A binder for the C-terminal domain of the bacterial sporulation factor Spo0A faces a problem of mixed chemistry. It has to cover nonpolar side chains spread over several helices while accommodating the charged and hydrogen-bonding groups among them. Here the binder is a 124-residue nanobody. Nothing is measured: all structures and outcomes are computed predictions.

Target sequence: MKMEKILKKVARANGVTVKEVETEIQAAINEAWNNPPDDAAAVYQRKVPCMGEIPTPDEFIRFMANEIRINNQI

Starting nanobody: QVQLQESGGGLVQPGGSLRLSCAASGRTSVVLITGWFRQAPGKGREFVASISVIGDSTDYTDSVKGRFTISRDNAKNTMYLQMNNLKPEDTATYYCARLTPGGLRFIEENVDHWGQGTQVTVSS

The predicted pose of the binder on its target:
């Protein structure tokens, strides 16, 4: 799946630019990973594949799209 | 500020259909997942359906699978819930919701914005 295409779709759906998507999503990821609301959230955060300690917007969005699709198949 | 406005609720006979709409206005952050919860009198709020904002992934609670369809019109910034073959147990206040930025699961605890709710009553 082409991540550039996904980012463009997210940007269009939110009425913003791709750069704005990346900036806003990274800020939201940083906040959520540094301040998980509960233990269940923290457990789910560890499931997100990422190269560093905190996911990039691409890694986060890819995980979210796949999680919804997996839940639908079963 | 963000406002979510539900519409399309009403009174319908069992077996009937309704189409709910959730229009979003204002904007504070990028959203990735939106969806619907419902609450019957005296019960907790339960998940009904969710959709990614790009519209390619959907999820439903088991009791509505095959009867309800969630969709999104990005040009109108509006989400829909088509409810077919309605049953008395579908009677509830239906709320549209959006996942908090950075959240992973579409659960009540991770919703950052709720609509005011629209009543759906299915009565014999």
């Amino acid at each position: 799946m082409k991540m550039e295409k996904i980012l463009k779709k997210v940007a269009r759906a939110n009425g913003v630019t791709v750069k704005e998507v990346e900036t806003e999503i990274q800020a939201a990821i940083n906040e959520a990973w540094n301040n998980p609301p509960d233990d269940a959230a923290a457990v789910y955060q560890r499931k997100v594949p990422c190269m560093g300690e905190i996911p990039t917007p691409d890694e986060f969005i890819r995980f979210m799209a796949n999680e919804i699709r997996i839940n639908n198949q079963i | 500020q963000v406002q979510l406005q539900e519409s399309g609720g009403g009174l319908v006979q069992p077996g009937g259909s309704l189409r709910l709409s959730c229009a979003a206005s204002g904007r504070t952050s990028v959203v990735l997942i939106t969806g619907w919860f419902r609450q019957a009198p005296g019960k907790g709020r339960e998940f009904v359906a969710s959709i990614s904002v790009i519209g390619d992934s959907t999820d439903y609670t088991d009791s509505v699978k095959g009867r309800f369809t969630i969709s999104r019109d990005n040009a109108k910034n509006t989400m829909y819930l088509q409810m077919n073959n309605l049953k008395p147990e579908d009677t509830a206040t239906y709320y549209c919701a959006r996942l908090t930025p950075g959240g992973l699961r579409f659960i009540e605890e991770n919703v950052d914005h709720w609509g005011q709710g629209t009543q759906v009553t299915v009565s014999s």

Numbering runs sequentially along each chain and follows no antibody scheme. At the start, the binder's CDR1 loop sets L32 against target V10, I25, F60 and I61, while the backbones of binder V30 and V31 hydrogen-bond to target E24 and N14. CDR2 and CDR3 add mostly nonpolar contacts. Each trial modifies the best design so far and is compared with it.

Trial 1 is V53L, which, from what the model says, likely diminishes binding greatly. V53 in CDR2 rests against target A13. Leucine is a carbon longer and branches farther from the backbone, but the variant cannot be placed reliably on the target, so no contact explains the loss. Valine stays.

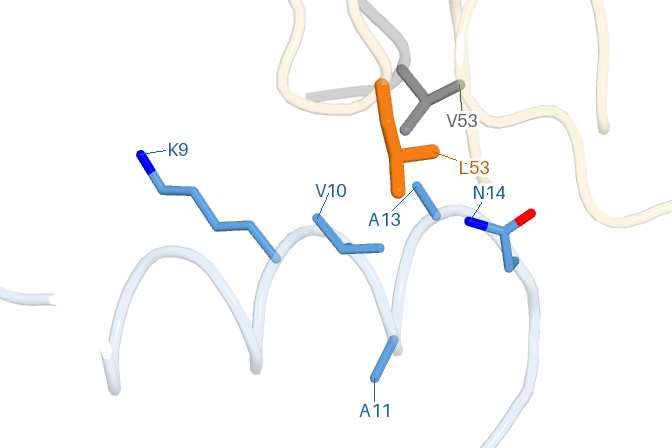
V53L near target V10, A13 and N14, with the variant laid onto the earlier pose; the old side chain is gray, the new one orange and target residues blue. Throughout, dashed lines are the polar contacts of just the one model drawn; the text goes by what most predictions agree on, which may be fewer bonds.

Trial 2 is I54Y, and in the prediction the change seems to hurt badly. I54 in CDR2 lies against target K9 and V10. A rigid ring with a polar tip may fit poorly where a compact aliphatic group sits, although the variant's binding geometry is too uncertain to confirm this. Isoleucine stays.

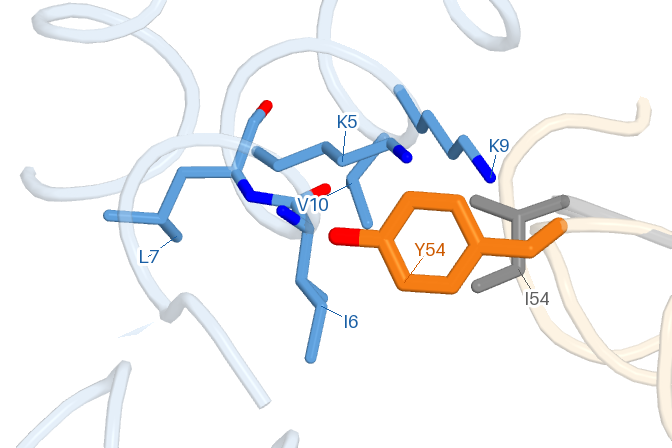
I54Y near target I6, K9 and V10, with the variant laid onto the earlier pose.

In trial 3, if S52T+N110H is introduced, binding is predicted to weaken. S52 in CDR2 only grazes target I68, and N110 in CDR3 has no lasting partner. The variant yields no trustworthy complex, so the cause is unclear, and both substitutions are dropped.

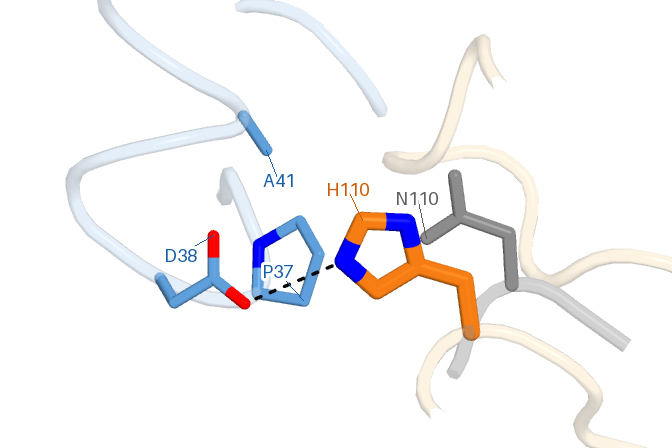
N110H near target P37, D38 and A41.

Trial 4 is V30L+V31T+R105L, which the model says likely diminishes binding. Beforehand, V30 fits against target N14, E24 and I25, the V31 backbone bonds to target N14, and R105 in CDR3 leans on target Y44. The substitutions add bulk, add a hydroxyl and remove a charge, respectively. With no dependable placement, their new contacts are unknown. None is kept.

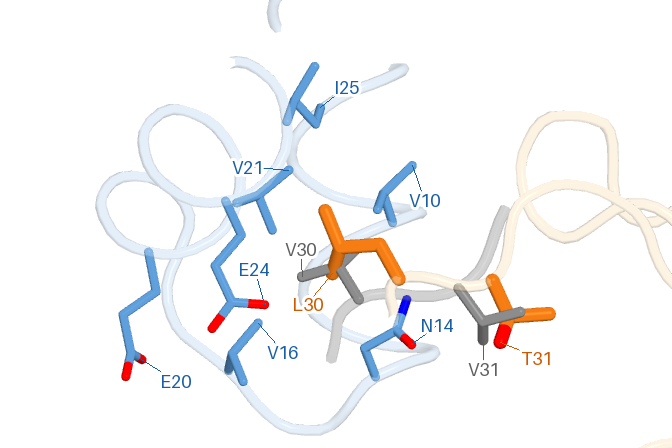
V30L+V31T near target N14, V21, E24 and I25.

Trial 5 is G55N+T100S+L104I, a change that seems to help predicted binding. G55 in CDR2 has no steady contact, whereas asparagine hydrogen-bonds to the backbone of target A65. In CDR3, position 100 stays unengaged, and I104 retains leucine's contacts with target Y44, Q45, F60, F63 and M64 while giving up W33 and V48. Binder I54 gains target M64, though binder V53 leaves target A13 and binder T58 loses its bond to target N72. The new hydrogen bond is a plausible contributor, but no substitution is isolated. All three carry forward.

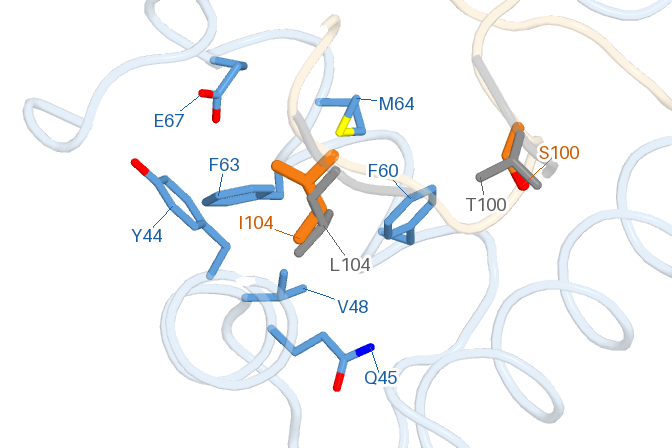
L104I+T100S near target Y44, Q45, F60, F63 and M64.

In trial 6, if N110Y is introduced, binding is expected to weaken. Tyrosine reaches target P37 from a previously unengaged position, while binder I104 trades target F63 for W33. Adding a contact need not improve an interface, and asparagine stays.

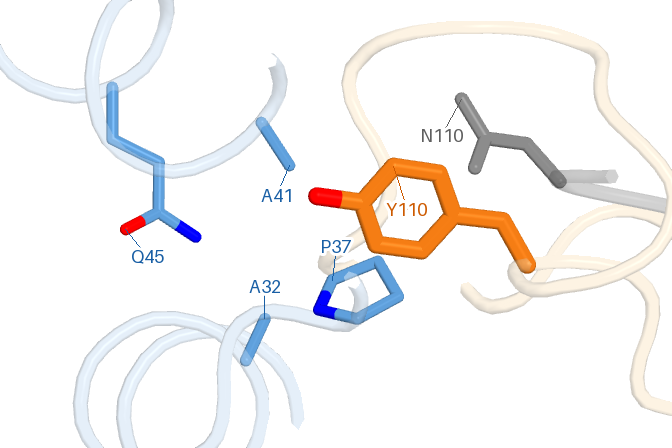
N110Y near target P37, A41 and Q45.

Trial 7 is G102A, which according to the model likely enhances binding. G102 in CDR3 only skims target A28, A32, W33 and F60; alanine settles against target A28 and I29. Its methyl group probably fills a small nonpolar space and may also stiffen the loop. The gain comes even though binder I104 loses target F63 and framework R72 approaches the like-charged target K9. A102 joins the best design so far.

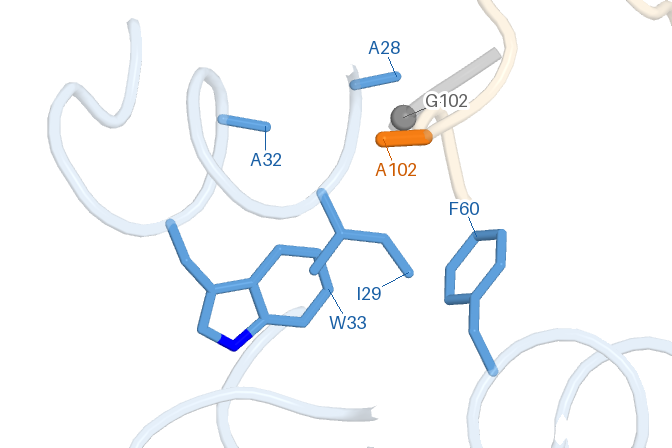
G102A near target A28, I29, A32, W33 and F60.

Trial 8 is S57V+A102M, and as modelled the change seems to hurt severely. Valine gives the previously idle CDR2 position contacts with target I68 and N72. Methionine keeps target A28 and I29 and extends to A32, W33 and F60. However, binder L32 loses target F60 and binder I104 loses target Q45. Methionine may crowd its neighbors, though valine could share the blame. Both are discarded.

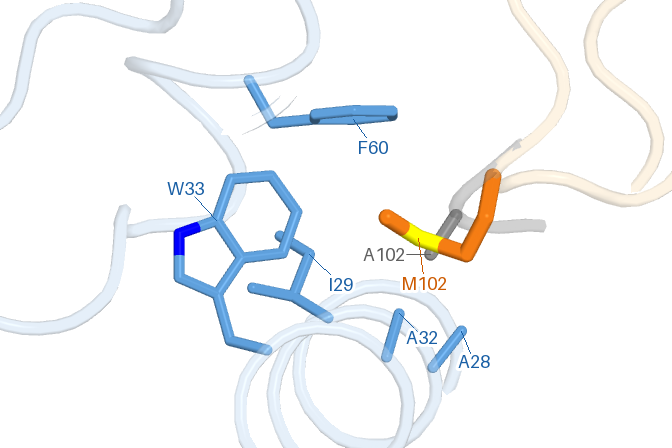
A102M near target A28, I29, A32, W33 and F60.

In trial 9, if N110Y is introduced again, now alongside A102, predicted binding weakens sharply. Tyrosine once more meets target P37. Binder V53 gains target V10, and binder R72 leaves target K9 to bond with the A13 backbone, but binder I54 loses target M64. These mixed shifts do not explain so large a drop. N110 remains.

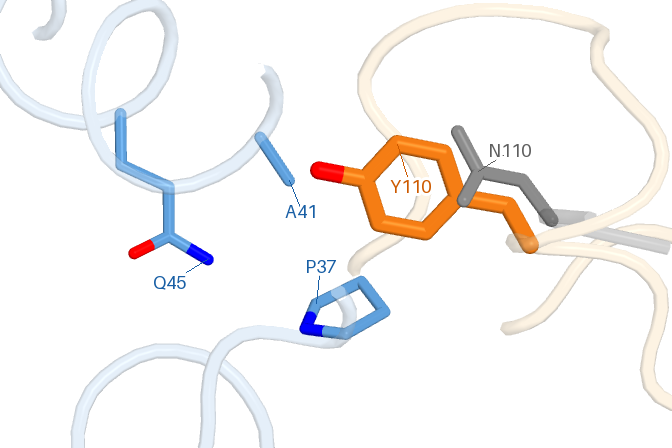
N110Y near target P37, A41 and Q45.

Trial 10 is S50G+V53L, which, going by the model, likely enhances binding. Position 50 in CDR2 only brushes target I70 before and after. V53 by now sits loosely near target K9, V10, A13 and N14, and leucine restores firm contact with A13. Binder R72 also exchanges its closeness to target K9 for a hydrogen bond to the A13 backbone. Since V53L alone fares badly in trial 1, its value appears to depend on context, whether G50 or the substitutions adopted earlier. Both carry forward.

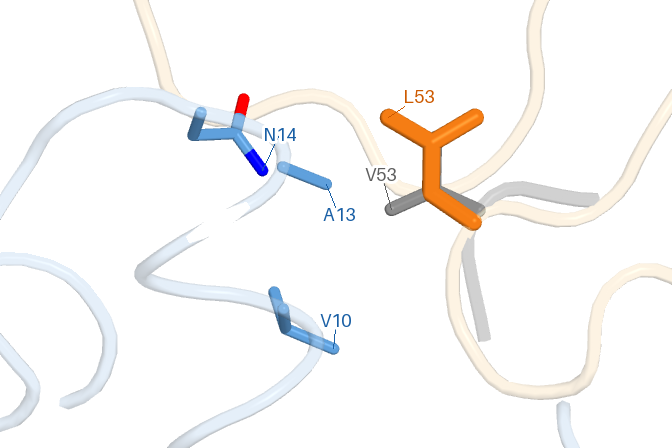
V53L near target V10, A13 and N14.

Trial 11 is S57Y+G103Q+F106G, a change that seems to hurt computed binding greatly. Position 57 moves from the edge of target I70 onto I68. In CDR3, position 103 swaps glancing contact with target F60 and M64 for equally faint contact with A41, and removing the F106 ring uncovers target I70. The nanobody shifts, and its I33, F47 and L53 lose target I70, N71 and A13, respectively. Lost nonpolar cover around target I70 is one possible cause. The set is dropped.

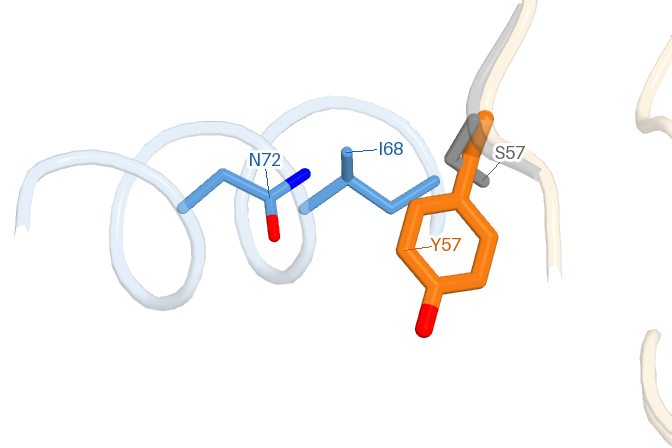
S57Y near target I68 and N72, with the old binder laid onto the new pose.

In trial 12, if L53P+I54L is introduced, binding is predicted to become much weaker. L53 covers target A13, and I54 now nestles against target I61, M64 and A65. Proline restricts the backbone and removes its amide hydrogen, so it may distort CDR2, but the variant has no reliable placement in which to check either substitution. Neither is retained.

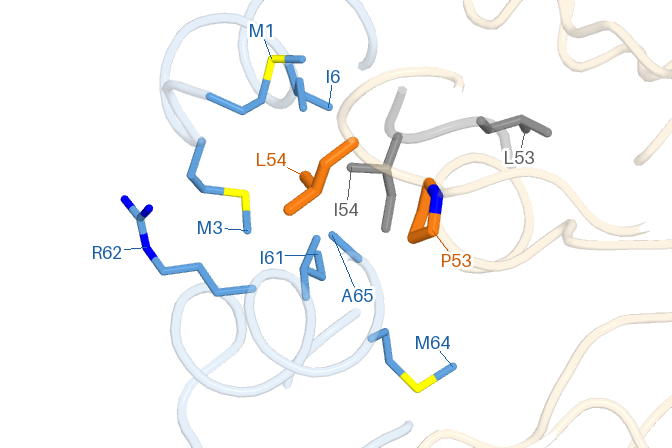
L53P+I54L near target I6, I61, M64 and A65.

Trial 13 is N55D+L99A+I104L, which the model suggests diminishes binding substantially. Aspartate touches target I68 but loses the bond to the A65 backbone, consistent with a carboxylate being unable to donate a hydrogen bond as an amide can. A99 in CDR3 loses a faint contact with target M64, and L104 trades target M64 for V48 and F63. Binder D59 also loses its bond to the target I70 backbone. The missing hydrogen bonds may matter, and the set is rejected.

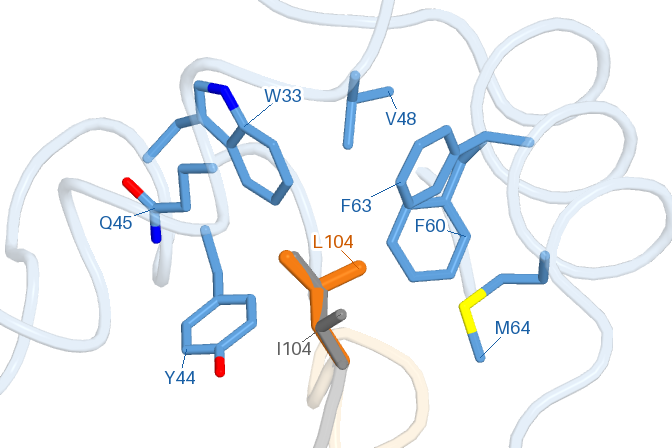
I104L near target Y44, V48, F60, F63 and M64.

Trial 14 is N55Y, and in the model this change seems to hurt a great deal. The ring spreads over target I61, M64, A65 and I68 in place of the hydrogen bond to A65. The nanobody repositions: its V30 gains target N14 and its L53 gains target K9, but V30 loses target I25 and the bond to E24, and binder L32 leaves target F60. This single substitution suggests that a small hydrogen-bonding group suits position 55 better than a broad ring. N55 stays.

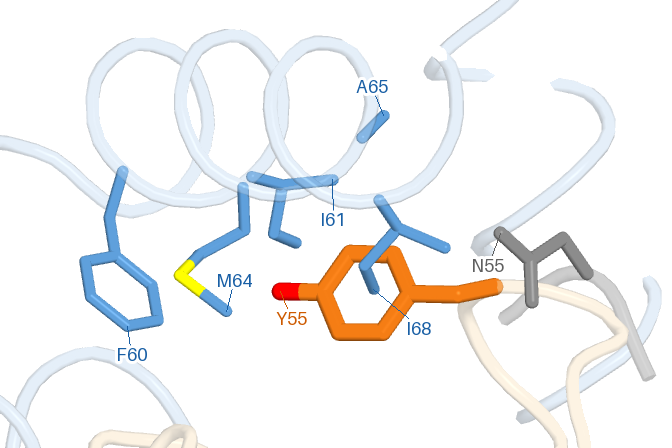
N55Y near target I61, M64, A65 and I68, with the old binder laid onto the new pose.

In trial 15, if S29E+I54V+I104F is introduced, binding is expected to fall steeply. Position 29 in CDR1 remains at the fringe of target N14 and E24. The shorter V54 keeps target I61 and A65 but misses M64. F104 adds target W33, V48 and F63, while binder A102 loses target I29 and binder D59 loses its bond to target I70. The ring may gain surface at the expense of fit elsewhere, though its effect is not isolated. None is adopted.

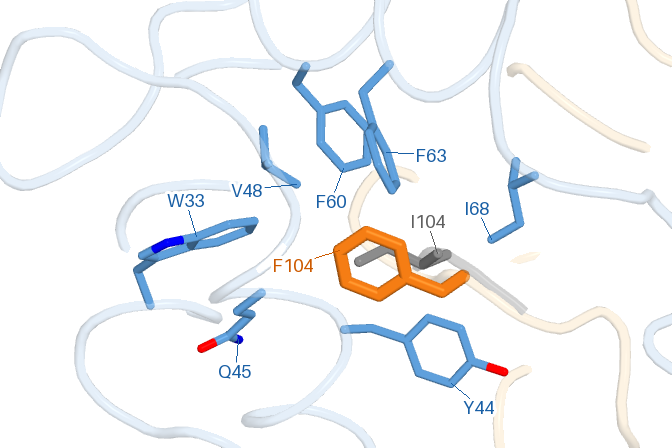
I104F near target W33, Y44, V48, F60 and F63.

Trial 16 is S57W+D59Y+I104W, which, from what the model says, likely diminishes binding greatly. D59 in CDR2 forms a salt bridge with target R69 and hydrogen bonds to the backbones of I70 and N71. Tyrosine forfeits these and lies against target I68 and N72. W57 meets target R69 where serine skims I70, and W104 exchanges target Q45 for F63 and I68. CDR1 also rearranges, gaining target M64 and I68 but losing I25, F60 and I70. Both the lost polar network and the added bulk are plausible causes. All three are dropped.

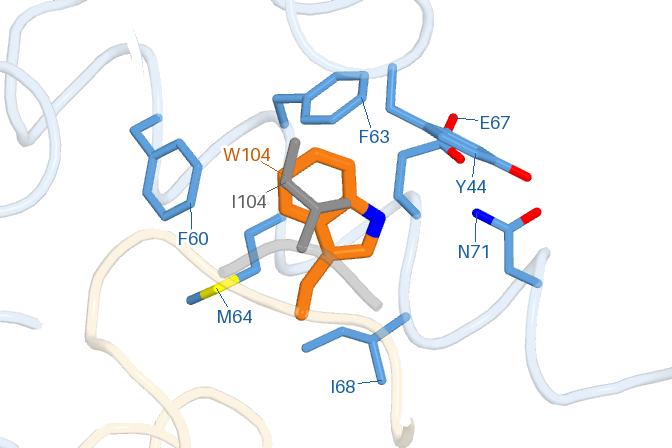
I104W near target Y44, F60, F63, M64 and I68.

Trial 17 is D59Y+R98S+I104L, a change that seems to hurt predicted binding badly. Y59 again abandons the polar network, resting on target I68. In CDR3, S98 loses a marginal contact with target N14, and L104 trades target M64 for F63. Binder R105 gains a salt bridge to target D38, but binder I33 moves from target I70 to M64, and framework R72 and N74 release target A13. D59Y is a reasonable suspect, although it is never tried alone. The set is not kept.

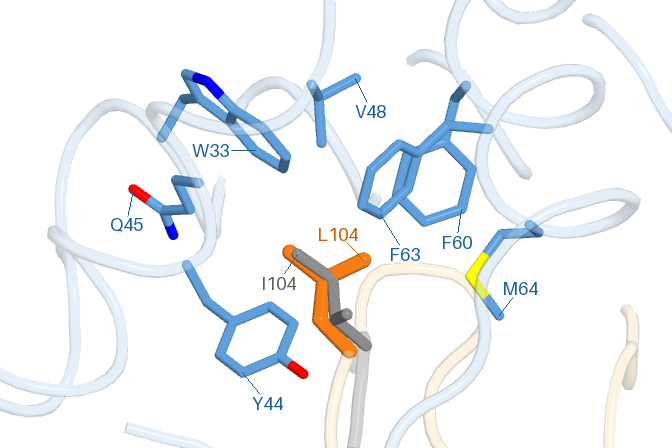
I104L near target Y44, Q45, F60, F63 and M64.

The best design overall comes from trial 10 and carries S50G+V53L+G55N+T100S+G102A+L104I. It is predicted to bind far better than the starting nanobody, with moderate confidence in the modelled interface.

Final sequence: QVQLQESGGGLVQPGGSLRLSCAASGRTSVVLITGWFRQAPGKGREFVAGISLINDSTDYTDSVKGRFTISRDNAKNTMYLQMNNLKPEDTATYYCARLSPAGIRFIEENVDHWGQGTQVTVSS

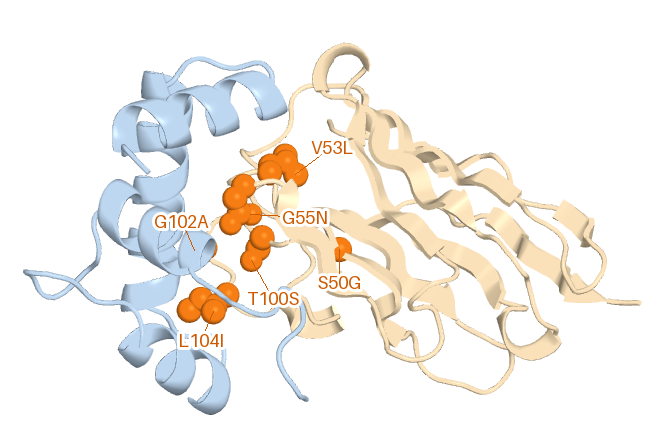
The whole final complex, with the target pale blue, the binder pale orange and side chains that differ from the start as orange spheres.

For this target, the predictions favor modest aliphatic side chains against the nonpolar helical surfaces. Binder V30 and L32 cover the region around target I25, L53 meets target A13 in the final background, and I54 lies against target I61, M64 and A65. In CDR3, they favor alanine at 102 against target A28 and I29, the one gain traced to a single substitution, and retain isoleucine at 104 against target Y44, Q45, F60 and M64.

Around this core, the favored design places polar groups with specific partners. Binder N55 and R72 hydrogen-bond to the target backbone at A65 and A13, binder D59 engages target R69 through N71, and binder R27 and D56 pair with the opposite charges of target E24 and K9.

The predictions argue against tyrosine at binder positions 54, 55 and 110. Less directly, because the evidence comes from combinations, they disfavor methionine at 102, aromatic rings at 104, proline at 53, and removal of D59 or F106. Larger side chains often touch more of this target while predicted binding falls, so the preferred side chain is one that fills the local space and leaves the surrounding interface largely intact.